The binder covered an exposed strand, the end of a helix and several neighboring loops on the PDZ domain of the probable periplasmic serine endoprotease DegP-like from Buchnera aphidicola subsp. Schizaphis graminum. All complexes described here were modeled, and the binding outcomes were predicted from them rather than measured.

Target sequence: KNSVSLGDIYTGIEGADLSDCSLNGQKGVKIENIKLNTQASKIGFKKDDIIVEVNQKVINNLNDLKNILDSKPNILVFSVKRG

The starting binder, an antibody Fv: VH: QVQLVQSGAEVKKPGASVKVSCKASGYTFTDHNINWVRQAPGQGLEWMGWINPEDDVANYAQKVQGRVTMTADTSTSTAYMDLRSLRSDDTAVYYCARFSFDYDETQPSVWGQGTTVTVSS VL: DIVMTQTPLSLSVTPGQPASISCKSSQSQEVFVVGDPLYWYLQKPGQPPQLLIYKASNRASGVPDRFSGSGSGTDFTLKISRVEAEDVGIYYCMQIGPKQNTFGQGTKVEIK

This is the structural model for those sequences.
Amino acid sequence: KNSVSLGDIYTGIEGADLSDCSLNGQKGVKIENIKLNTQASKIGFKKDDIIVEVNQKVINNLNDLKNILDSKPNILVFSVKRG
Amino acid sequence: QVQLVQSGAEVKKPGASVKVSCKASGYTFTDHNINWVRQAPGQGLEWMGWINPEDDVANYAQKVQGRVTMTADTSTSTAYMDLRSLRSDDTAVYYCARFSFDYDETQPSVWGQGTTVTVSS
Amino acid sequence: DIVMTQTPLSLSVTPGQPASISCKSSQSQEVFVVGDPLYWYLQKPGQPPQLLIYKASNRASGVPDRFSGSGSGTDFTLKISRVEAEDVGIYYCMQIGPKQNTFGQGTKVEIK
Repeated sequence: KNSVSLGDIYTGIEGADLSDCSLNGQKGVKIENIKLNTQASKIGFKKDDIIVEVNQKVINNLNDLKNILDSKPNILVFSVKRG
Repeated sequence: QVQLVQSGAEVKKPGASVKVSCKASGYTFTDHNINWVRQAPGQGLEWMGWINPEDDVANYAQKVQGRVTMTADTSTSTAYMDLRSLRSDDTAVYYCARFSFDYDETQPSVWGQGTTVTVSS
Repeated sequence: DIVMTQTPLSLSVTPGQPASISCKSSQSQEVFVVGDPLYWYLQKPGQPPQLLIYKASNRASGVPDRFSGSGSGTDFTLKISRVEAEDVGIYYCMQIGPKQNTFGQGTKVEIK
């Protein structure tokens, strides 16, 4: 499984493994795994969440997420689909 | 200097439409969303929506969903807000504004001067 | 949807005395935030709003140091250490959300 660690993309948040998701027409970035007692778990991410928006931009894949995070923003506002 | 300049005041009858323009200068127009915020007389600020000039994607507040269209013309660096089926309670000052997600002390929030829209019989 | 609640809605202050305005944000289960996307604006009579505080606690350029912001998460405060006549107006908090932006109701500050 080809997943990317969120901490490798953005050092301010670690503890999640991410992959591209295109399931039932839902595109986004799927959270494949959450490590306990990490920043990712503390802000409320859970396994199988699909990140669909960040900072008012649609996220269809890891490249979209990386493009936003490459600017190293101090504020991140995530919207996920859960369930 | 970052600047947003809006079109002039409008007087409309109920049922009509109004289109307010917001011309941007002093920055790369496609780098930031343009937000529209209105303020009825004696009332607080009400966010109406934003337009992303890069991809023409807009997002609207529930209260105006279905009656508003927000667009951007990158060739003129101008955003537009078109509000249809006007009612008397749409009487307000309409602002365009650029808000910053990112921490950038050199690029603060910028507001247009406001456009008064009066809807009366 | 996020709701921003300001208290008080009106404040009458003797010149030179401090003022404090509270802003409370509701929480959403599908929205996750790093940092504090919370902003304070002052709207003087007849003018568009102007930014005072960005990211909860940072003063915008040109804002006097008598203004300070604090708080995190859902509870935020704007303080004016000594209110002056030029500080009269309506103060708004605003939160940037994942899809929408939300203003508080406003707090009118007057000199008595």

Numbering is sequential along each chain and follows no antibody scheme. Binder residues are labeled heavy or light.

At the start, CDR-L1 ran alongside the target strand, with light E30, F32 and V34 hydrogen-bonded, backbone to backbone, to target V80, F78 and L76. Heavy N33 and W50 joined CDR-L3 around target Q56, and heavy E54 formed a salt bridge with target K57.

In the first step, light F32I was introduced, and predicted binding improved greatly. The phenylalanine had rested against target G44, F45 and V80. Isoleucine kept those contacts and the backbone bond to target F78, while adding packing against target I43 and F78. Its branched, strand-favoring side chain may have fitted this nonpolar patch better than a flat ring. Elsewhere, light Q29 gained a backbone hydrogen bond to target R82, heavy D102 met target P73, and heavy Y103 left target N74. This variant became the running best.

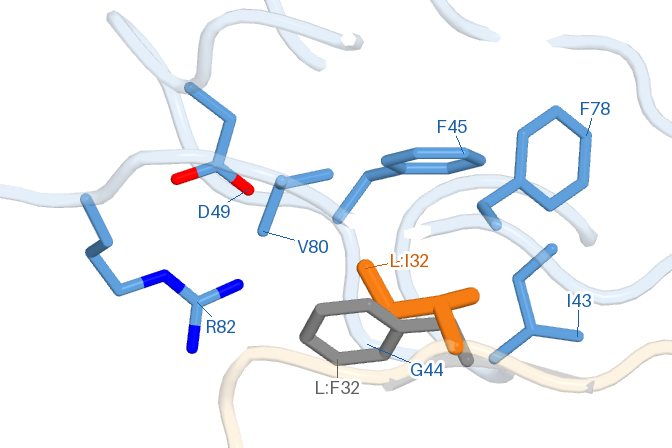
Light F32I, with the old side chain in gray, the new one in orange, and target I43, G44, F45, D49, F78, V80 and R82 in blue. Each close-up shows one of several predicted models, with close polar atoms joined by dashes; a bond that most other predictions lack is treated as absent in the text.

After light V31L, the modeled interface was less stable, and the substitution was dropped. Both side chains only grazed target V77 and F78, but the flanking light E30 and I32 lost their packing on target R82 and V80, respectively. Valine branches at its beta carbon and favors an extended backbone, so it may have supported the strand pairing better than leucine.

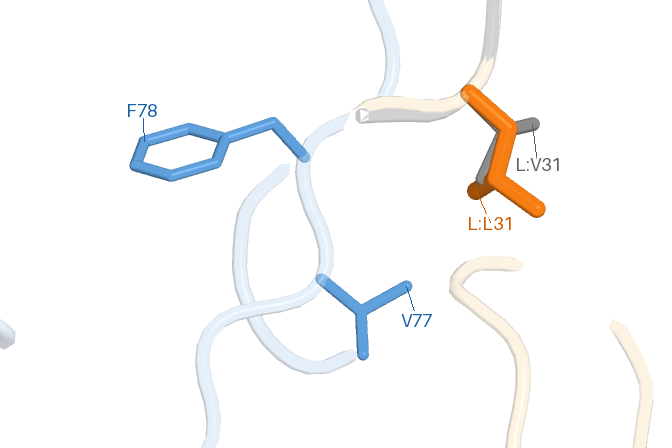
Light V31L beside target V77 and F78.

Light V34A gave a binder predicted to be far looser than the running best. Valine had packed against target I13, I43 and L76, whereas alanine retained only the backbone bond to target L76. A lone methyl group was apparently too short to reach this hydrophobic cluster. Valine stayed.

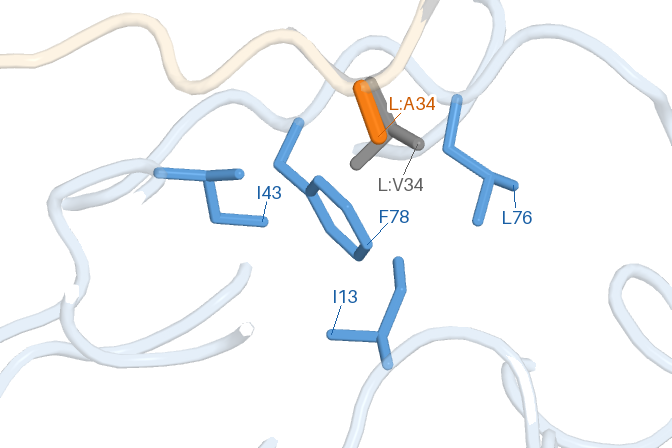
Light V34A with target I13, I43, L76 and F78.

When heavy D55Q was introduced into the running best, computed binding improved. Aspartate had made no lasting contact with the target. Glutamine lay against target K57 and V58 and hydrogen-bonded to the backbone of the latter, probably helped by its extra length and an amide that can both donate and accept. Light K99 also gained a salt bridge with target E53. The substitution was carried forward alongside light F32I.

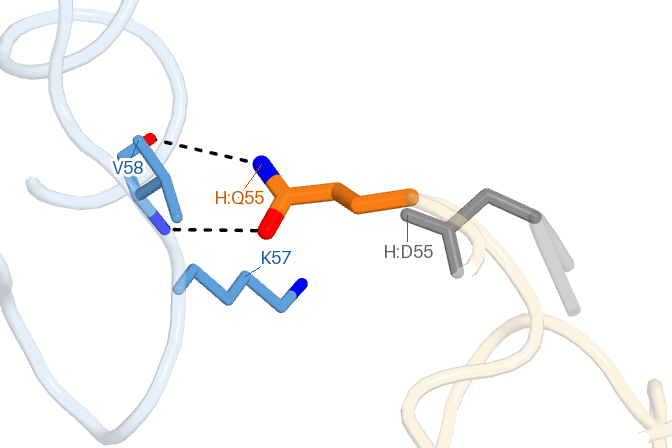
Heavy D55Q with target K57 and V58.

The interface after light Q29F was predicted to be much less stable, so glutamine was kept. Either residue bonded through its backbone to target R82, and heavy N52 even gained a hydrogen bond to the backbone of target Q56. The contacts did not explain this result.

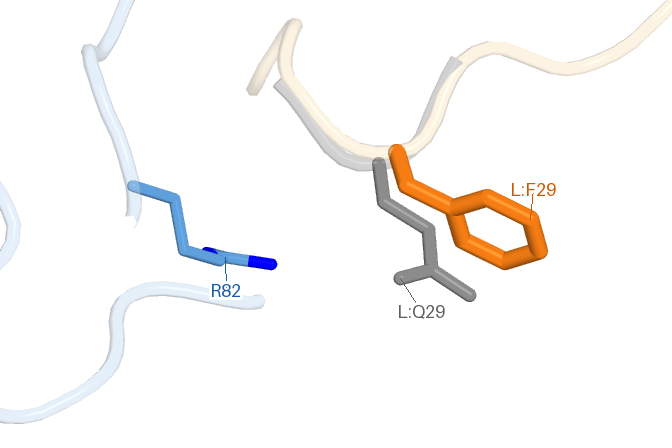
Light Q29F beside target R82.

The next step, heavy F101S, left a binder expected to be looser than the running best. The ring had covered target N55, Q56, I75 and V77, while serine found no steady partner. Hydrogen bonds from heavy Q55 and D102 to the target backbone also disappeared. Heavy Y103 picked up contacts with target N55 and I75, but seemingly could not replace the missing ring. Phenylalanine remained.

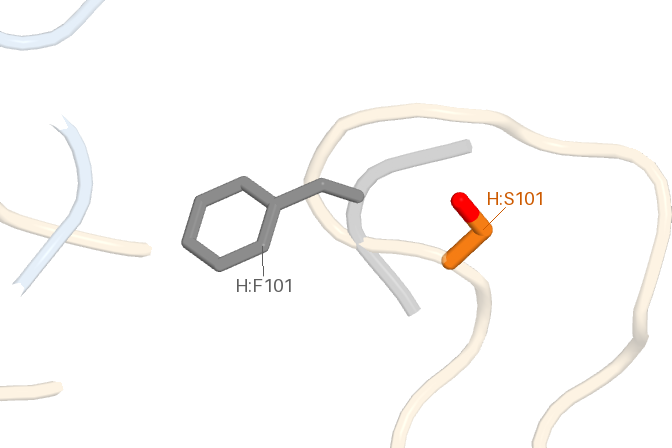
Heavy F101S, with the old binder laid onto the new pose and no target residue near enough to draw.

With light P37A, predicted binding declined sharply. Proline had touched both I75 and V77 of the target, and alanine reached only the first. New contacts elsewhere, including light V33 against target V77, did not make up the difference. Proline, which was retained, probably supplied both a nonpolar surface and a restraint on the loop.

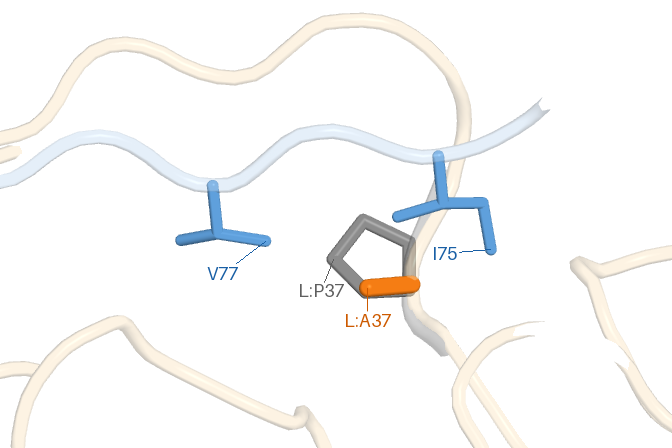
Light P37A with target I75 and V77.

After heavy N33S, the computed interface was less stable. Asparagine had hydrogen-bonded to target Q56, which the shorter serine hardly reached. Losing that bond was the likely cost, even though heavy N52 gained one to the backbone of the same residue. The running best was unchanged.

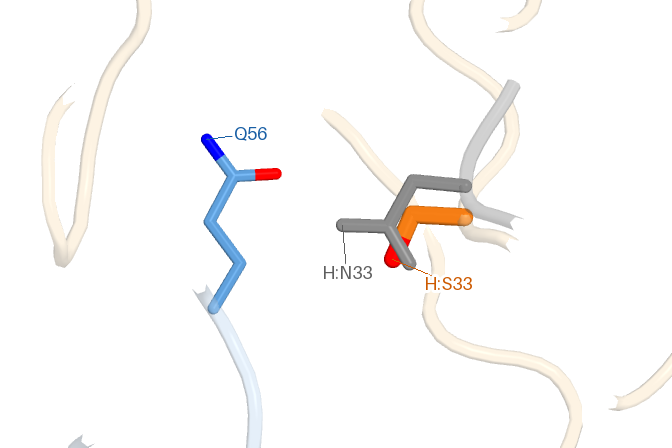
Heavy N33S beside target Q56.

Light E30M was predicted to make the binder far looser and was set aside. Methionine preserved the backbone bond to target V80 and the packing on target R82, and it added contact with target K81. It also removed a negative charge beside those two basic residues. Lost electrostatic attraction may have outweighed the added packing, although the glutamate had shown no salt bridge.

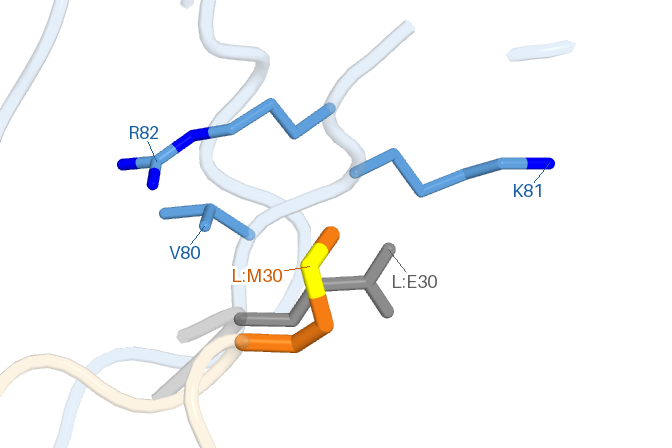
Light E30M with target V80, K81 and R82.

When light P98R was introduced, modeled binding fell steeply. Proline had sat against target V77 and S79, and arginine kept only the latter contact. Light K99 also lost its packing on target E53, and light Q29 its bond to target R82. A long, charged side chain was presumably a poor replacement for a compact ring that shaped CDR-L3, and proline stayed.

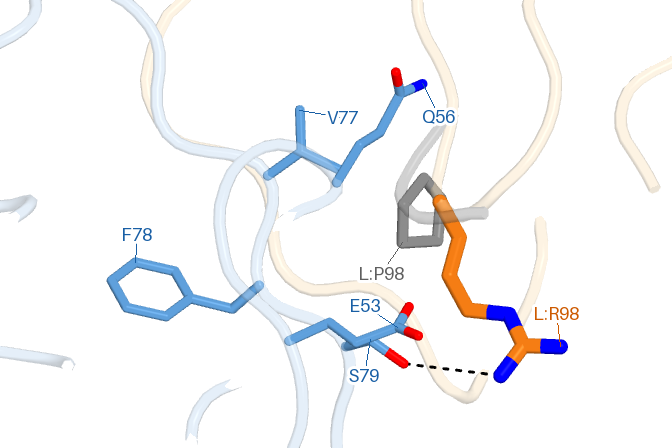
Light P98R with target E53, Q56, V77, F78 and S79.

The interface after light V31I was predicted to be about as stable as before. Isoleucine, like valine, merely brushed target V77 and F78, though heavy D102 lost its bond to the backbone of target N74. Set beside the leucine result, this suggested that beta branching mattered more here than size. The running best kept valine.

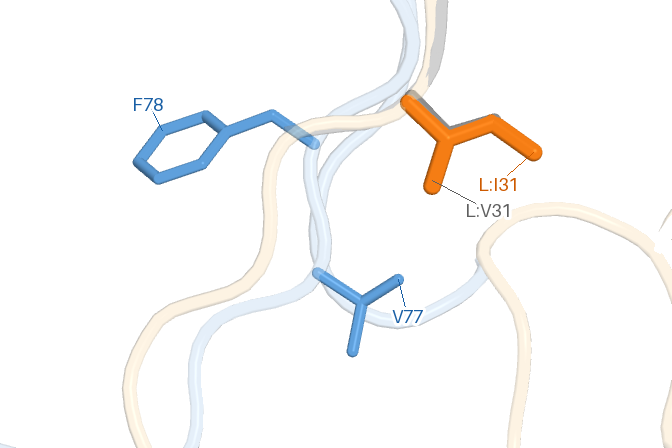
Light V31I beside target V77 and F78.

Light E30D gave a binder computed to be on par with the running best. Aspartate held the backbone bond to target V80 and packed against that residue in place of target R82. That both acids served, where methionine had not, supported the inference that charge mattered. Glutamate was retained.

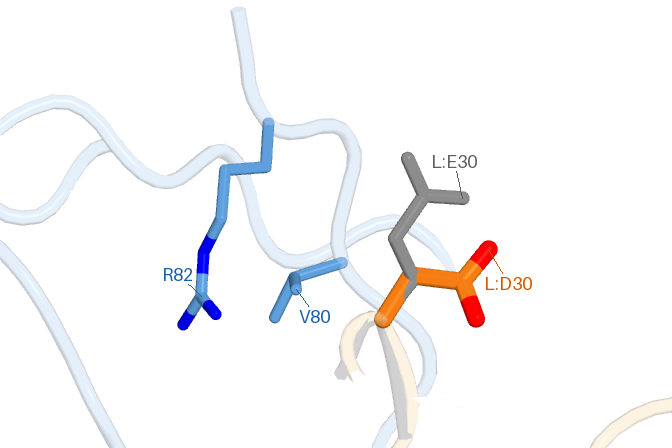
Light E30D with target V80 and R82.

When heavy W50L was introduced, predicted binding improved. Tryptophan had packed against target Q56 and hydrogen-bonded to it, whereas leucine scarcely touched it. The one gain was heavy V57 against target V58, so the contacts offered little explanation. A smaller nonpolar residue may have let the surrounding loops settle more comfortably. The substitution joined the running best.

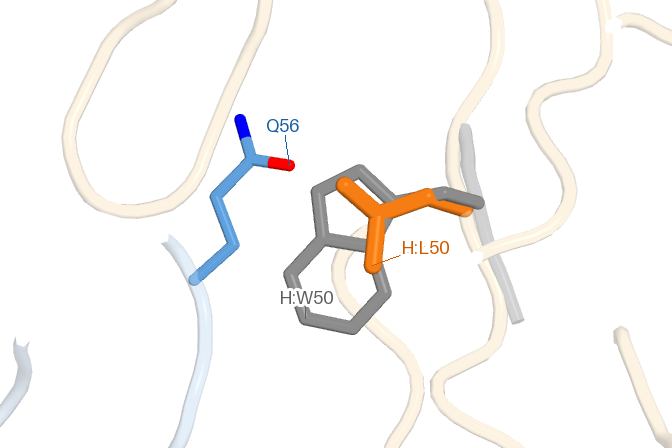
Heavy W50L beside target Q56.

After heavy L50I, the modeled interface was less stable. Isoleucine made fuller contact with target Q56 than leucine had, and heavy N33 gained a bond to that residue's backbone, but light P98 lost its own backbone bond to it. Branching closer to the main chain may have disturbed the arrangement around target Q56. Leucine stayed.

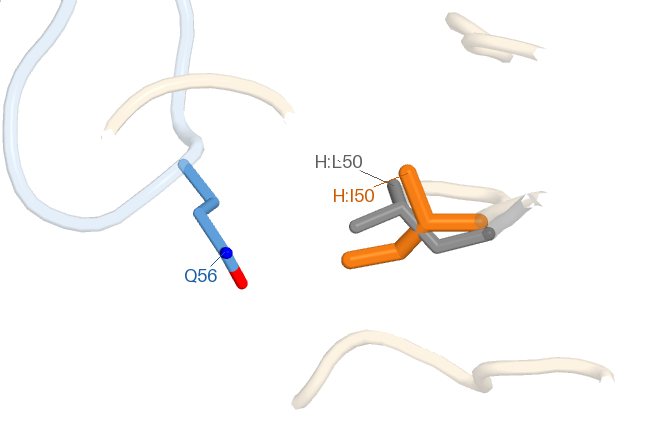
Heavy L50I beside target Q56.

Heavy L50E produced a binder predicted to be far looser than the running best and was not kept. Leucine had made only glancing contact with target Q56, and the glutamate variant could not be placed reliably on the target, so no contacts could be compared. A charge may have been costly at a site that had accommodated nonpolar side chains.

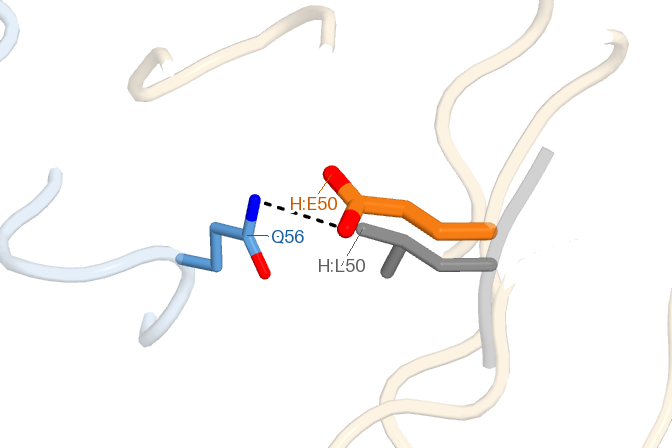
Heavy L50E with target Q56.

The best design of the series carried light F32I, heavy D55Q and heavy W50L. It was predicted to bind far better than the start, and its interface was modeled with confidence.

Its sequence: VH: QVQLVQSGAEVKKPGASVKVSCKASGYTFTDHNINWVRQAPGQGLEWMGLINPEQDVANYAQKVQGRVTMTADTSTSTAYMDLRSLRSDDTAVYYCARFSFDYDETQPSVWGQGTTVTVSS VL: DIVMTQTPLSLSVTPGQPASISCKSSQSQEVIVVGDPLYWYLQKPGQPPQLLIYKASNRASGVPDRFSGSGSGTDFTLKISRVEAEDVGIYYCMQIGPKQNTFGQGTKVEIK

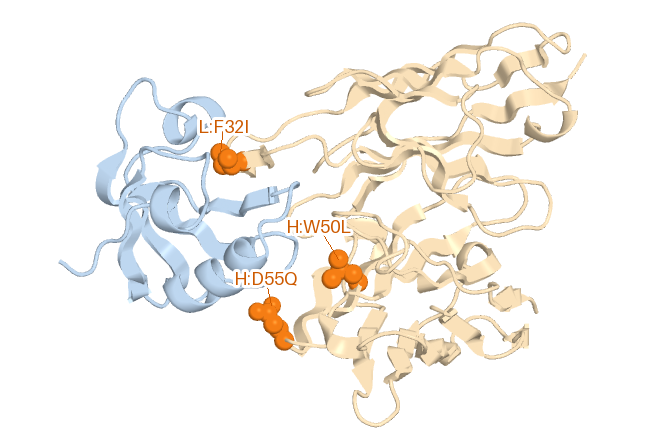
The whole final complex, with the target in pale blue, the binder in pale orange and the side chains that differ from the start as orange spheres.

Overall, the predictions favored a binder that paired its CDR-L1 backbone with target L76, F78 and V80 and covered the adjoining nonpolar surface. That meant isoleucine at light 32, valine at light 34, a beta-branched residue at light 31 and an acid at light 30. Prolines at light 37 and 98 and the ring of heavy F101 covered the stretch from target I75 to S79. Around target Q56 to V58, the preferred residues were hydrogen-bonding amides, asparagine at heavy 33 and glutamine at heavy 55, together with leucine at heavy 50.

The predictions disfavored shrinking light V34, heavy N33 or heavy F101, and trading the light prolines at 37 and 98 for alanine and arginine, respectively. They also argued against phenylalanine at light 29, methionine at light 30, leucine at light 31, and isoleucine or, especially, glutamate at heavy 50.